User: The target is a Nudix hydrolase domain-containing protein from Bacillales.

Target sequence: MEVWDLYDGERNPLGKKHIRGNKLQPGEFHIVVEVITLNADGRIFMTQRDPAKPLPMLWETTGGSVVAGESSLMGALRELEEETGLLARPEELRFLGKMKGGNYFLDSYVWRCKESIDLDALQLQPGEVCAAQLVNWIEFQQMNRERLIVPSVYQRMEHYFEKLASFSTYAWDGSFR

Starting minibinder: MKTFTREEIEQILTDEVDEPDYDAMLVVDPYLIEIIGKGDKVEVSEEELKKAADAAKEEIEEAKNQ

This is the structural model for those sequences.
């Protein structure tokens, strides 16, 4: 049973807990997170949604809901480990920004790995993630033209492009830096 | 036809979704992008928004039953 802490529209704690699966009321917000993981060489780490999930087989970054009692950053680290087996230290994630939706706040983080990700050693979460790959920015754009990427993930990656490029040496601008 | 902000459209799209978790957010986002793209405001009919909201809800509920 997953439980969320609730917030108001100004992100003040409401002092309420919410059992996942129950209806959220207008004016109630929870926190969701995403982690954009960059390999040591600057390529984008992408994961593929399991066939049983909504938007099946599309490619995305790591994401999920923050559970009650954890911070946004702790939730980001936990989701990354749960979905992929990758372990980041808290100081390695950098906050990119936030957005507000109808009943949620989304916090976006980037993690530039110090070492190369071993795709064969990942522990992909059964029922959630069915594959992973590393792509440079050209490949990422091509995947989007082929409609292989969750549209909002692509849009947010474009939105954060300049910040993400500062963490990537090769993959990240129109000149491919 | 009426002018809506991005926040208003997202609220309308999620109005009948009981629990807009991370997956529901991702499902709703393609409908939002189709309607307003990257803009802050768009002129669109309330009927078009209702149609999109119904489609998103159905897709979310279908996924929960898998």
């Amino acid at each position: 049973m997953e439980v969320w802490d609730l917030y108001d529209g100004e992100r003040n704690p409401l002092g309420k807990k919410h059992i996942r699966g129950n209806k959220l009321q207008p004016g109630e917000f929870h926190i969701v997170v995403e982690v954009i993981t960059l390999n040591a060489d600057g390529r984008i780490f992408m994961t593929q949604r399991d066939p049983a999930k909504p938007l099946p087989m599309l490619w995305e970054t790591t994401g999920g809901s923050v559970v009650a009692g954890e911070s946004s950053l702790m939730g980001a680290l936990r989701e990354l480990e749960e979905e992929t087996g990758l372990l980041a230290r808290p100081e390695e994630l950098r906050f990119l920004g936030k957005m507000k939706g109808g009943n949620y706040f989304l916090d976006s983080y980037v993690w530039r790995c110090k070492e190369s990700i071993d795709l064969d050693a990942l522990q992909l979460q059964p029922g959630e993630v069915c594959a992973a790959q590393l792509v440079n920015w050209i490949e990422f754009q091509q995947m989007n033209r082929e409609r292989l990427i969750v549209p909002s993930v692509y849009q947010r990656m474009e939105h954060y492009f300049e910040k993400l490029a500062s963490f990537s040496t090769y993959a990240w601008d129109g000149s491919f830096r | 036809m009426k002018t809506f902000t991005r926040e208003e459209i997202e609220q309308i799209l999620t109005d009948e979704v009981d629990e807009p978790d991370y997956d529901a957010m991702l499902v709703v986002d393609p409908y939002l992008i189709e309607i307003i793209g990257k803009g802050d405001k768009v002129e669109v009919s309330e009927e078009e928004l209702k149609k999109a909201a119904d489609a998103a809800k159905e897709e979310i509920e279908e996924a929960k039953n898998q």

Reply: Every structure and binding outcome here is predicted, and none is measured.

User: Is the methionine 25 to tryptophan variant a poorer binder than the starting design?

Reply: No, it is predicted to bind better and becomes the reference, on which mutations are made and judged. In the binder's second helix, Met25 rests against target Val32, Tyr104 and Leu106. Trp25 keeps Tyr104, meets Asn103 and hydrogen-bonds to His30, so a broad ring with a donor seems to suit this spot. Nearby, binder Asp18 gains a salt bridge to target Lys23, while binder Glu19 loses one to Arg20.

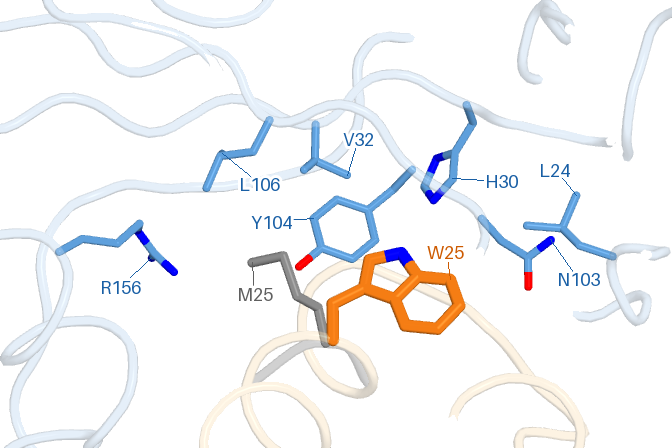
Methionine 25 (gray) to tryptophan (orange), with target residues including His30, Asn103 and Tyr104 in blue. Each close-up shows one of several predicted models, with close polar atoms joined by dashes; some don't hold up in repeat predictions, and the text doesn't count them.

User: Does leucine 26 to aspartate undermine what the reference already does well?

Reply: Yes, it severely undermines predicted binding. Leu26, in the second helix, contacts target Val150, whereas the variant cannot be placed reliably. A short, charged side chain probably substitutes poorly for that hydrophobic contact.

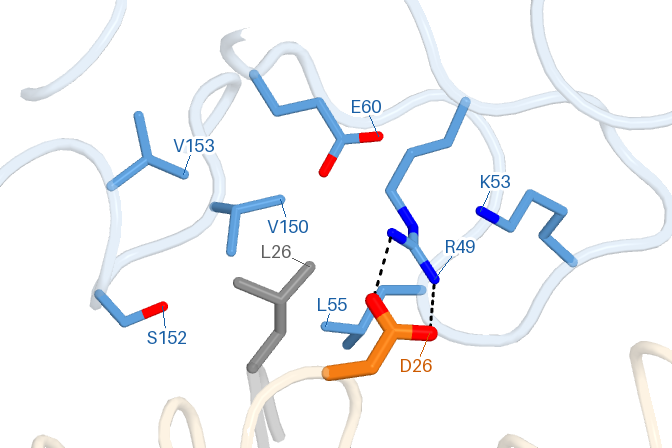
Leucine 26 to aspartate, with target Arg49, Glu60 and Val150.

User: Hypothetically, would glutamate 10 to glutamine make binding worse or better?

Reply: Neither, by prediction, so the reference stands. Both side chains only graze target Lys100, Gly101 and Gly102 from the first helix, suggesting that the charge matters little.

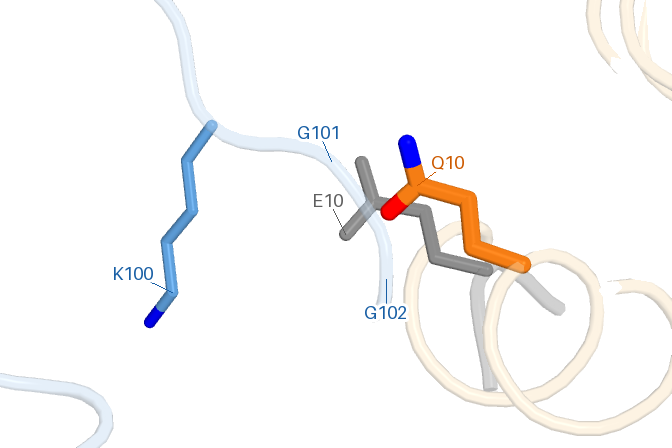
Glutamate 10 to glutamine, with target Lys100, Gly101 and Gly102.

User: Is binding impaired by aspartate 21 to threonine?

Reply: Yes, predicted binding is impaired. Asp21, in the loop before the second helix, lies against target Trp4 and forms a salt bridge with Arg20. Neutral threonine still touches Arg20 but loses both the bridge and Trp4, which likely explains the decline.

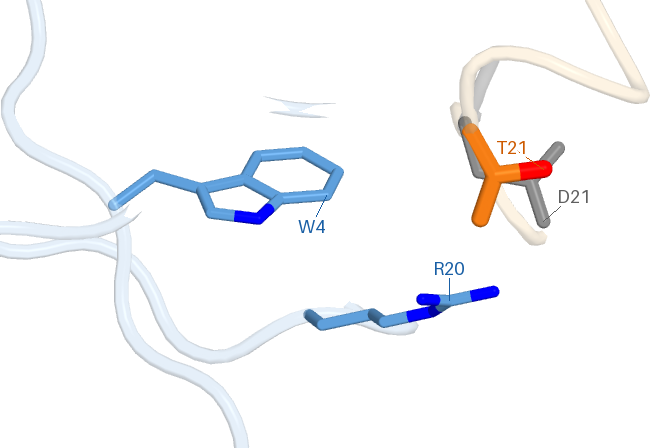
Aspartate 21 to threonine, with target Trp4 and Arg20.

User: What's the verdict on glutamate 16 to valine?

Reply: Unfavourable, with much weaker predicted binding. Glu16, in the first helix, only brushes target Lys23, yet the variant has no dependable bound arrangement. The contacts don't explain this, though valine's low helix propensity might contribute.

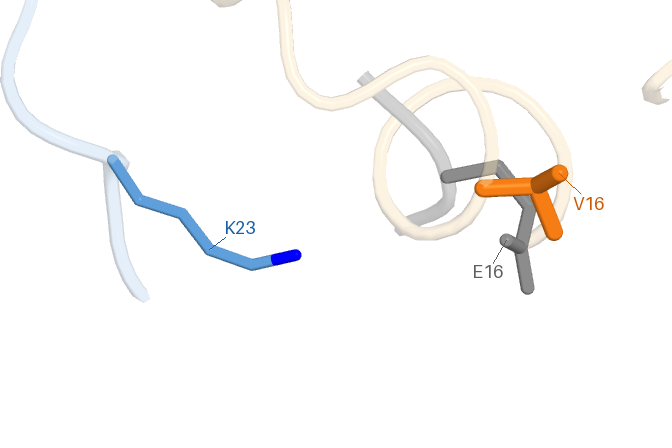
Glutamate 16 to valine, with target Lys23.

User: Could valine 42 to alanine cost the binder some of its grip?

Reply: No, the modelled grip tightens, and this design becomes the reference. Position 42, in the binder's second strand, makes no lasting target contact with either side chain. Binder Glu10 now settles against target Gly101, perhaps through a shift in the fold, but the cause of the gain is unclear.

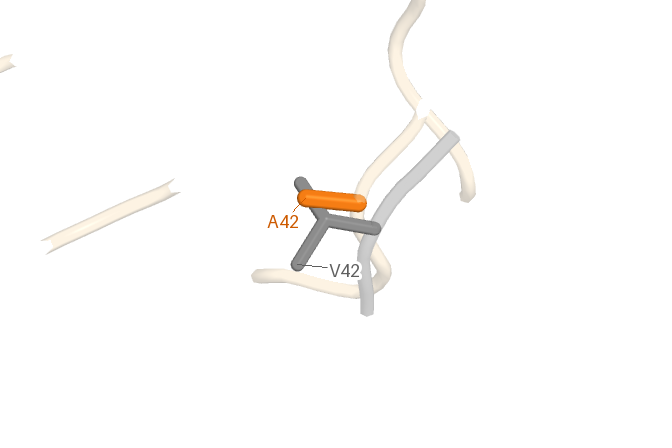
Valine 42 to alanine, with no target residue near enough to show.

User: Is the aspartate 21 to glutamate variant a poorer binder than the reference?

Reply: Yes, it is predicted to be far poorer. Glutamate keeps the charge that Asp21 offers target Arg20, but no trustworthy complex emerges. Together with the threonine result, this suggests that the site by Trp4 and Arg20 needs both negative charge and short reach.

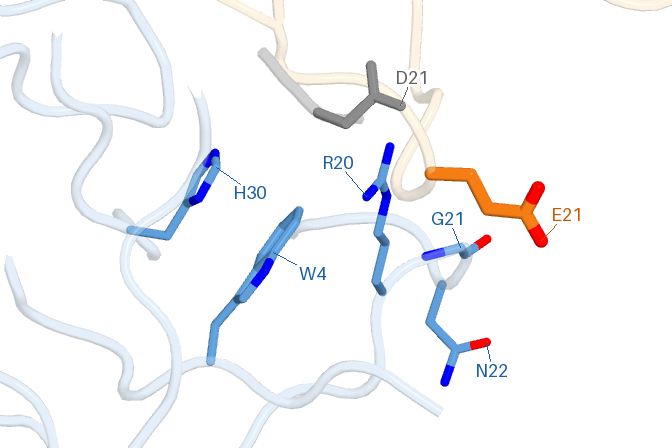
Aspartate 21 to glutamate, laid onto the earlier design's pose, with target Trp4, Arg20 and His30.

User: Does leucine 26 to lysine undermine what the reference does well?

Reply: Yes, computed binding falls sharply. Lys26 retains leucine's contact with target Val150 and adds a salt bridge to Glu60, but sits near positively charged Arg49. Binder Thr14 also loses its hydrogen bond to target Asn103. Repulsion and the cost of burying a charge may outweigh the new bridge.

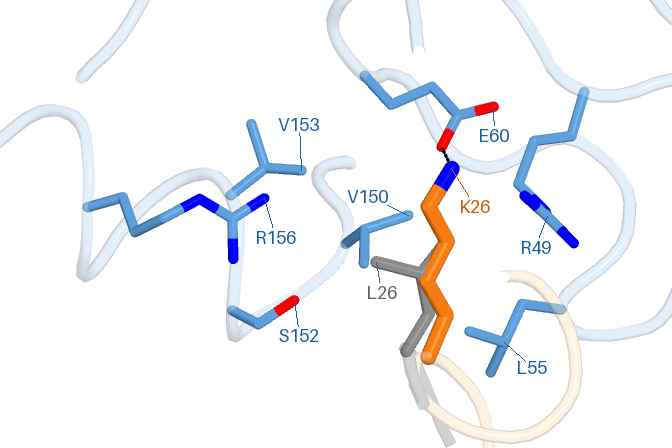
Leucine 26 to lysine, with target Arg49, Glu60 and Val150.

User: Would tyrosine 22 to leucine make this binder worse or better?

Reply: Far worse, according to the prediction. Tyr22, in the second helix, lies across target Val32, Gly63 and Gly64, while the leucine design finds no convincing placement. Glycines leave the backbone exposed, and a branched, wholly nonpolar side chain may fit that surface badly.

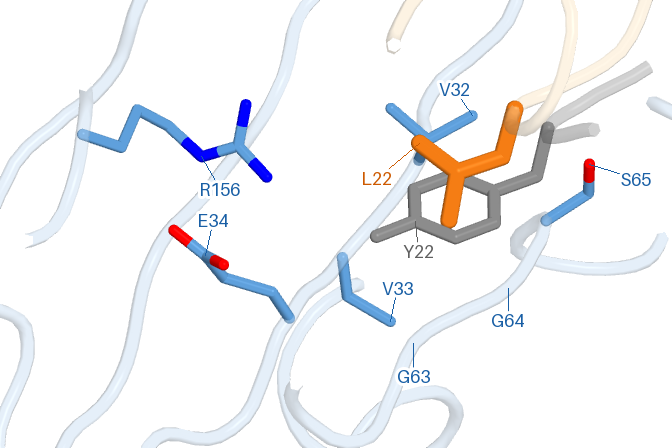
Tyrosine 22 to leucine, with target Val32, Gly63 and Gly64.

User: Is binding impaired by proline 30 to alanine?

Reply: Not at all; predicted binding is greatly enhanced, making this the new reference. Both residues touch target Pro151, but alanine restores a backbone hydrogen-bond donor and may steady the second helix. Elsewhere, binder Val17 gains a backbone hydrogen bond to target Lys23, and binder Thr14 trades its hydrogen bond with Asn103 for packing.

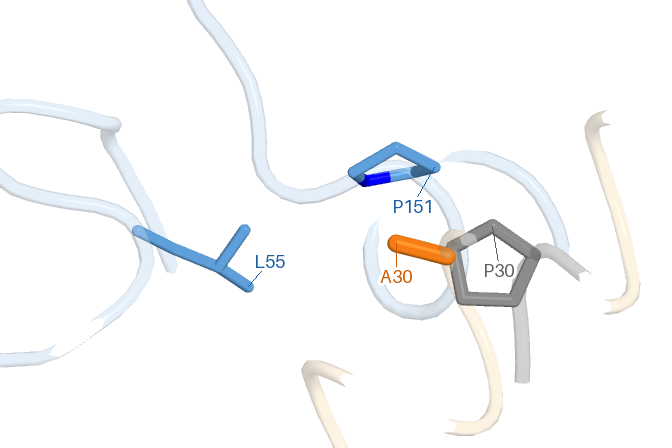
Proline 30 to alanine, with target Leu55 and Pro151.

User: What's the verdict on glutamate 59 to phenylalanine?

Reply: Neutral. Expected binding is about the same, so the mutation is not kept. In the third helix, Glu59 hydrogen-bonds to the backbone of target Leu55, whereas Phe59 leans against that residue, apparently an even exchange.

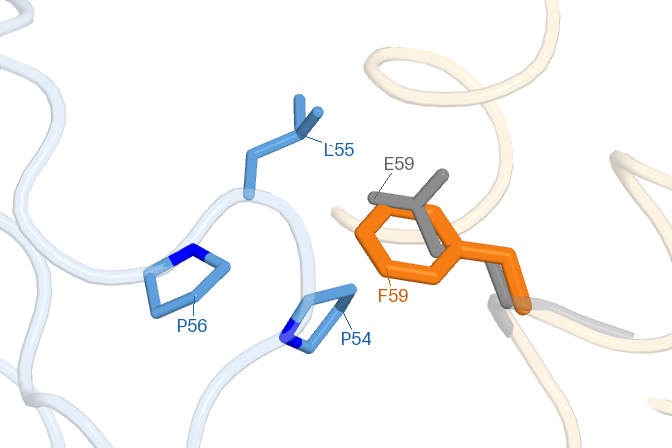
Glutamate 59 to phenylalanine, with target Pro54, Leu55 and Pro56.

User: Could tyrosine 22 to glutamine cost the binder some grip?

Reply: No, the predicted grip stays much as before, and the reference keeps tyrosine. Gln22 holds on to target Val32 and Gly64, though not Gly63, and binder Trp25 gains contact with target Leu24. A ring thus seems optional. Tyrosine and glutamine share a polar tip and more reach than leucine, which may be what matters, although the leucine design also lacks Ala30.

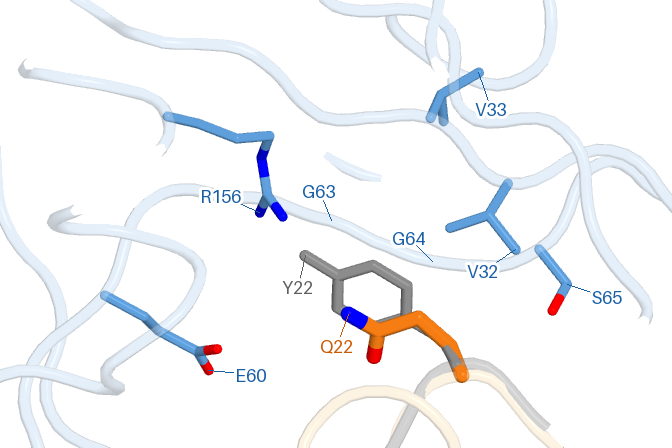
Tyrosine 22 to glutamine, with target Val32, Gly63 and Gly64.

User: Is the leucine 26 to tyrosine variant a poorer binder than the reference?

Reply: No, it is predicted to be equivalent, and leucine stays. Tyr26 keeps target Val150, reaches Arg49, Leu55 and Val153, and hydrogen-bonds to Glu60. However, binder Val27 loses target Pro54 and Leu55, and binder Glu34 loses its salt bridge to Arg147. The site seems to accept an uncharged ring, with those losses perhaps cancelling the gains.

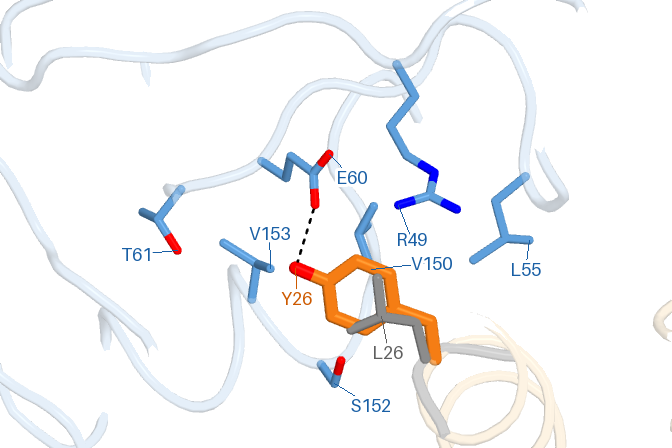
Leucine 26 to tyrosine, with target Arg49, Leu55, Glu60, Val150 and Val153.

User: Does isoleucine 33 to leucine undermine what the reference does well?

Reply: No, it keeps pace in the predictions, leaving the reference unchanged. Either side chain covers target Pro151, Ser152 and Gln155 from the second helix, so similar hydrophobic bulk appears sufficient. Binder Gly37 and Glu59 lose hydrogen bonds to the target without evident cost.

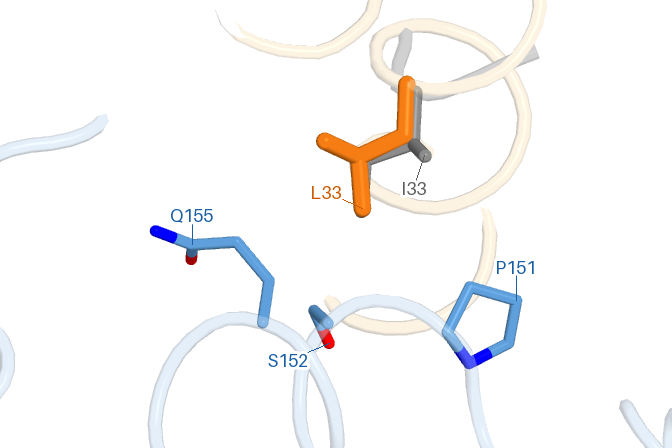
Isoleucine 33 to leucine, with target Pro151, Ser152 and Gln155.

User: Hypothetically, would proline 20 to tryptophan make binding worse or better?

Reply: Worse, as modelled. In the binder's loop, Pro20 nestles against target Asn22, Lys23 and Leu24; Trp20 keeps only the latter two. Despite new contacts elsewhere, including a hydrogen bond from binder Tyr22 to target Arg156, binder Thr14 comes away from Gly102 and Asn103. Compact, rigid proline may hold the loop in a more suitable shape.

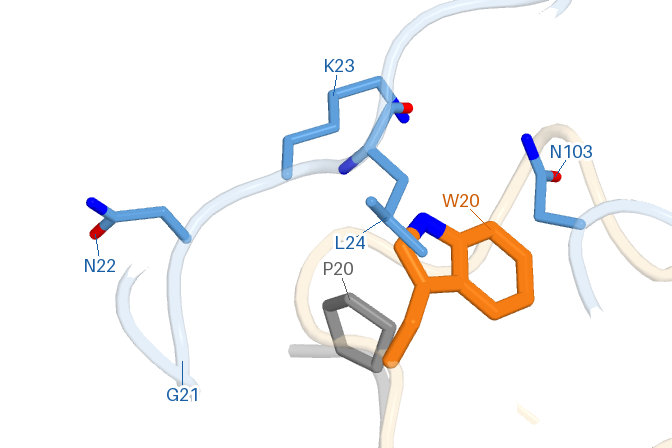
Proline 20 to tryptophan, with target Asn22, Lys23 and Leu24.

User: Which design is best overall?

Reply: The one combining methionine 25 to tryptophan, valine 42 to alanine and proline 30 to alanine, which is predicted to bind far better than the starting design.

Its sequence is: MKTFTREEIEQILTDEVDEPDYDAWLVVDAYLIEIIGKGDKAEVSEEELKKAADAAKEEIEEAKNQ

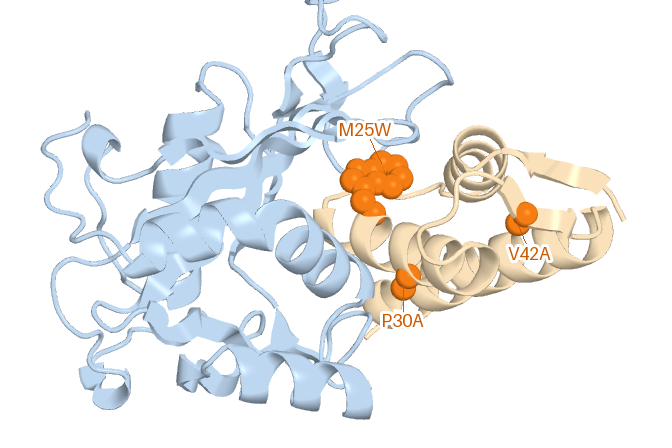
The final complex, with the target pale blue, the binder pale orange and the side chains that differ from the start as orange spheres.

User: What does this target want from a binder?

Reply: The predictions favour an interface carried by the binder's second helix and the loop before it. In the loop, they prefer proline at 20 against target Asn22 to Leu24, and aspartate at 21 against Trp4 and Arg20.

Along the helix, they favour tyrosine or glutamine at 22 over target Val32 and Gly64, tryptophan at 25 by His30 and Tyr104, and uncharged leucine or tyrosine at 26 against Val150. Alanine at 30 and isoleucine or leucine at 33 suit the surface around target Pro151. Binder Asp23 also forms salt bridges with target Arg49 and Lys53, though no mutation tests their value. Away from the interface, alanine is preferred to valine at 42.

The predictions argue against charge at 26, leucine at 22, a longer or neutral replacement at 21, tryptophan at 20, proline at 30 and valine at 16.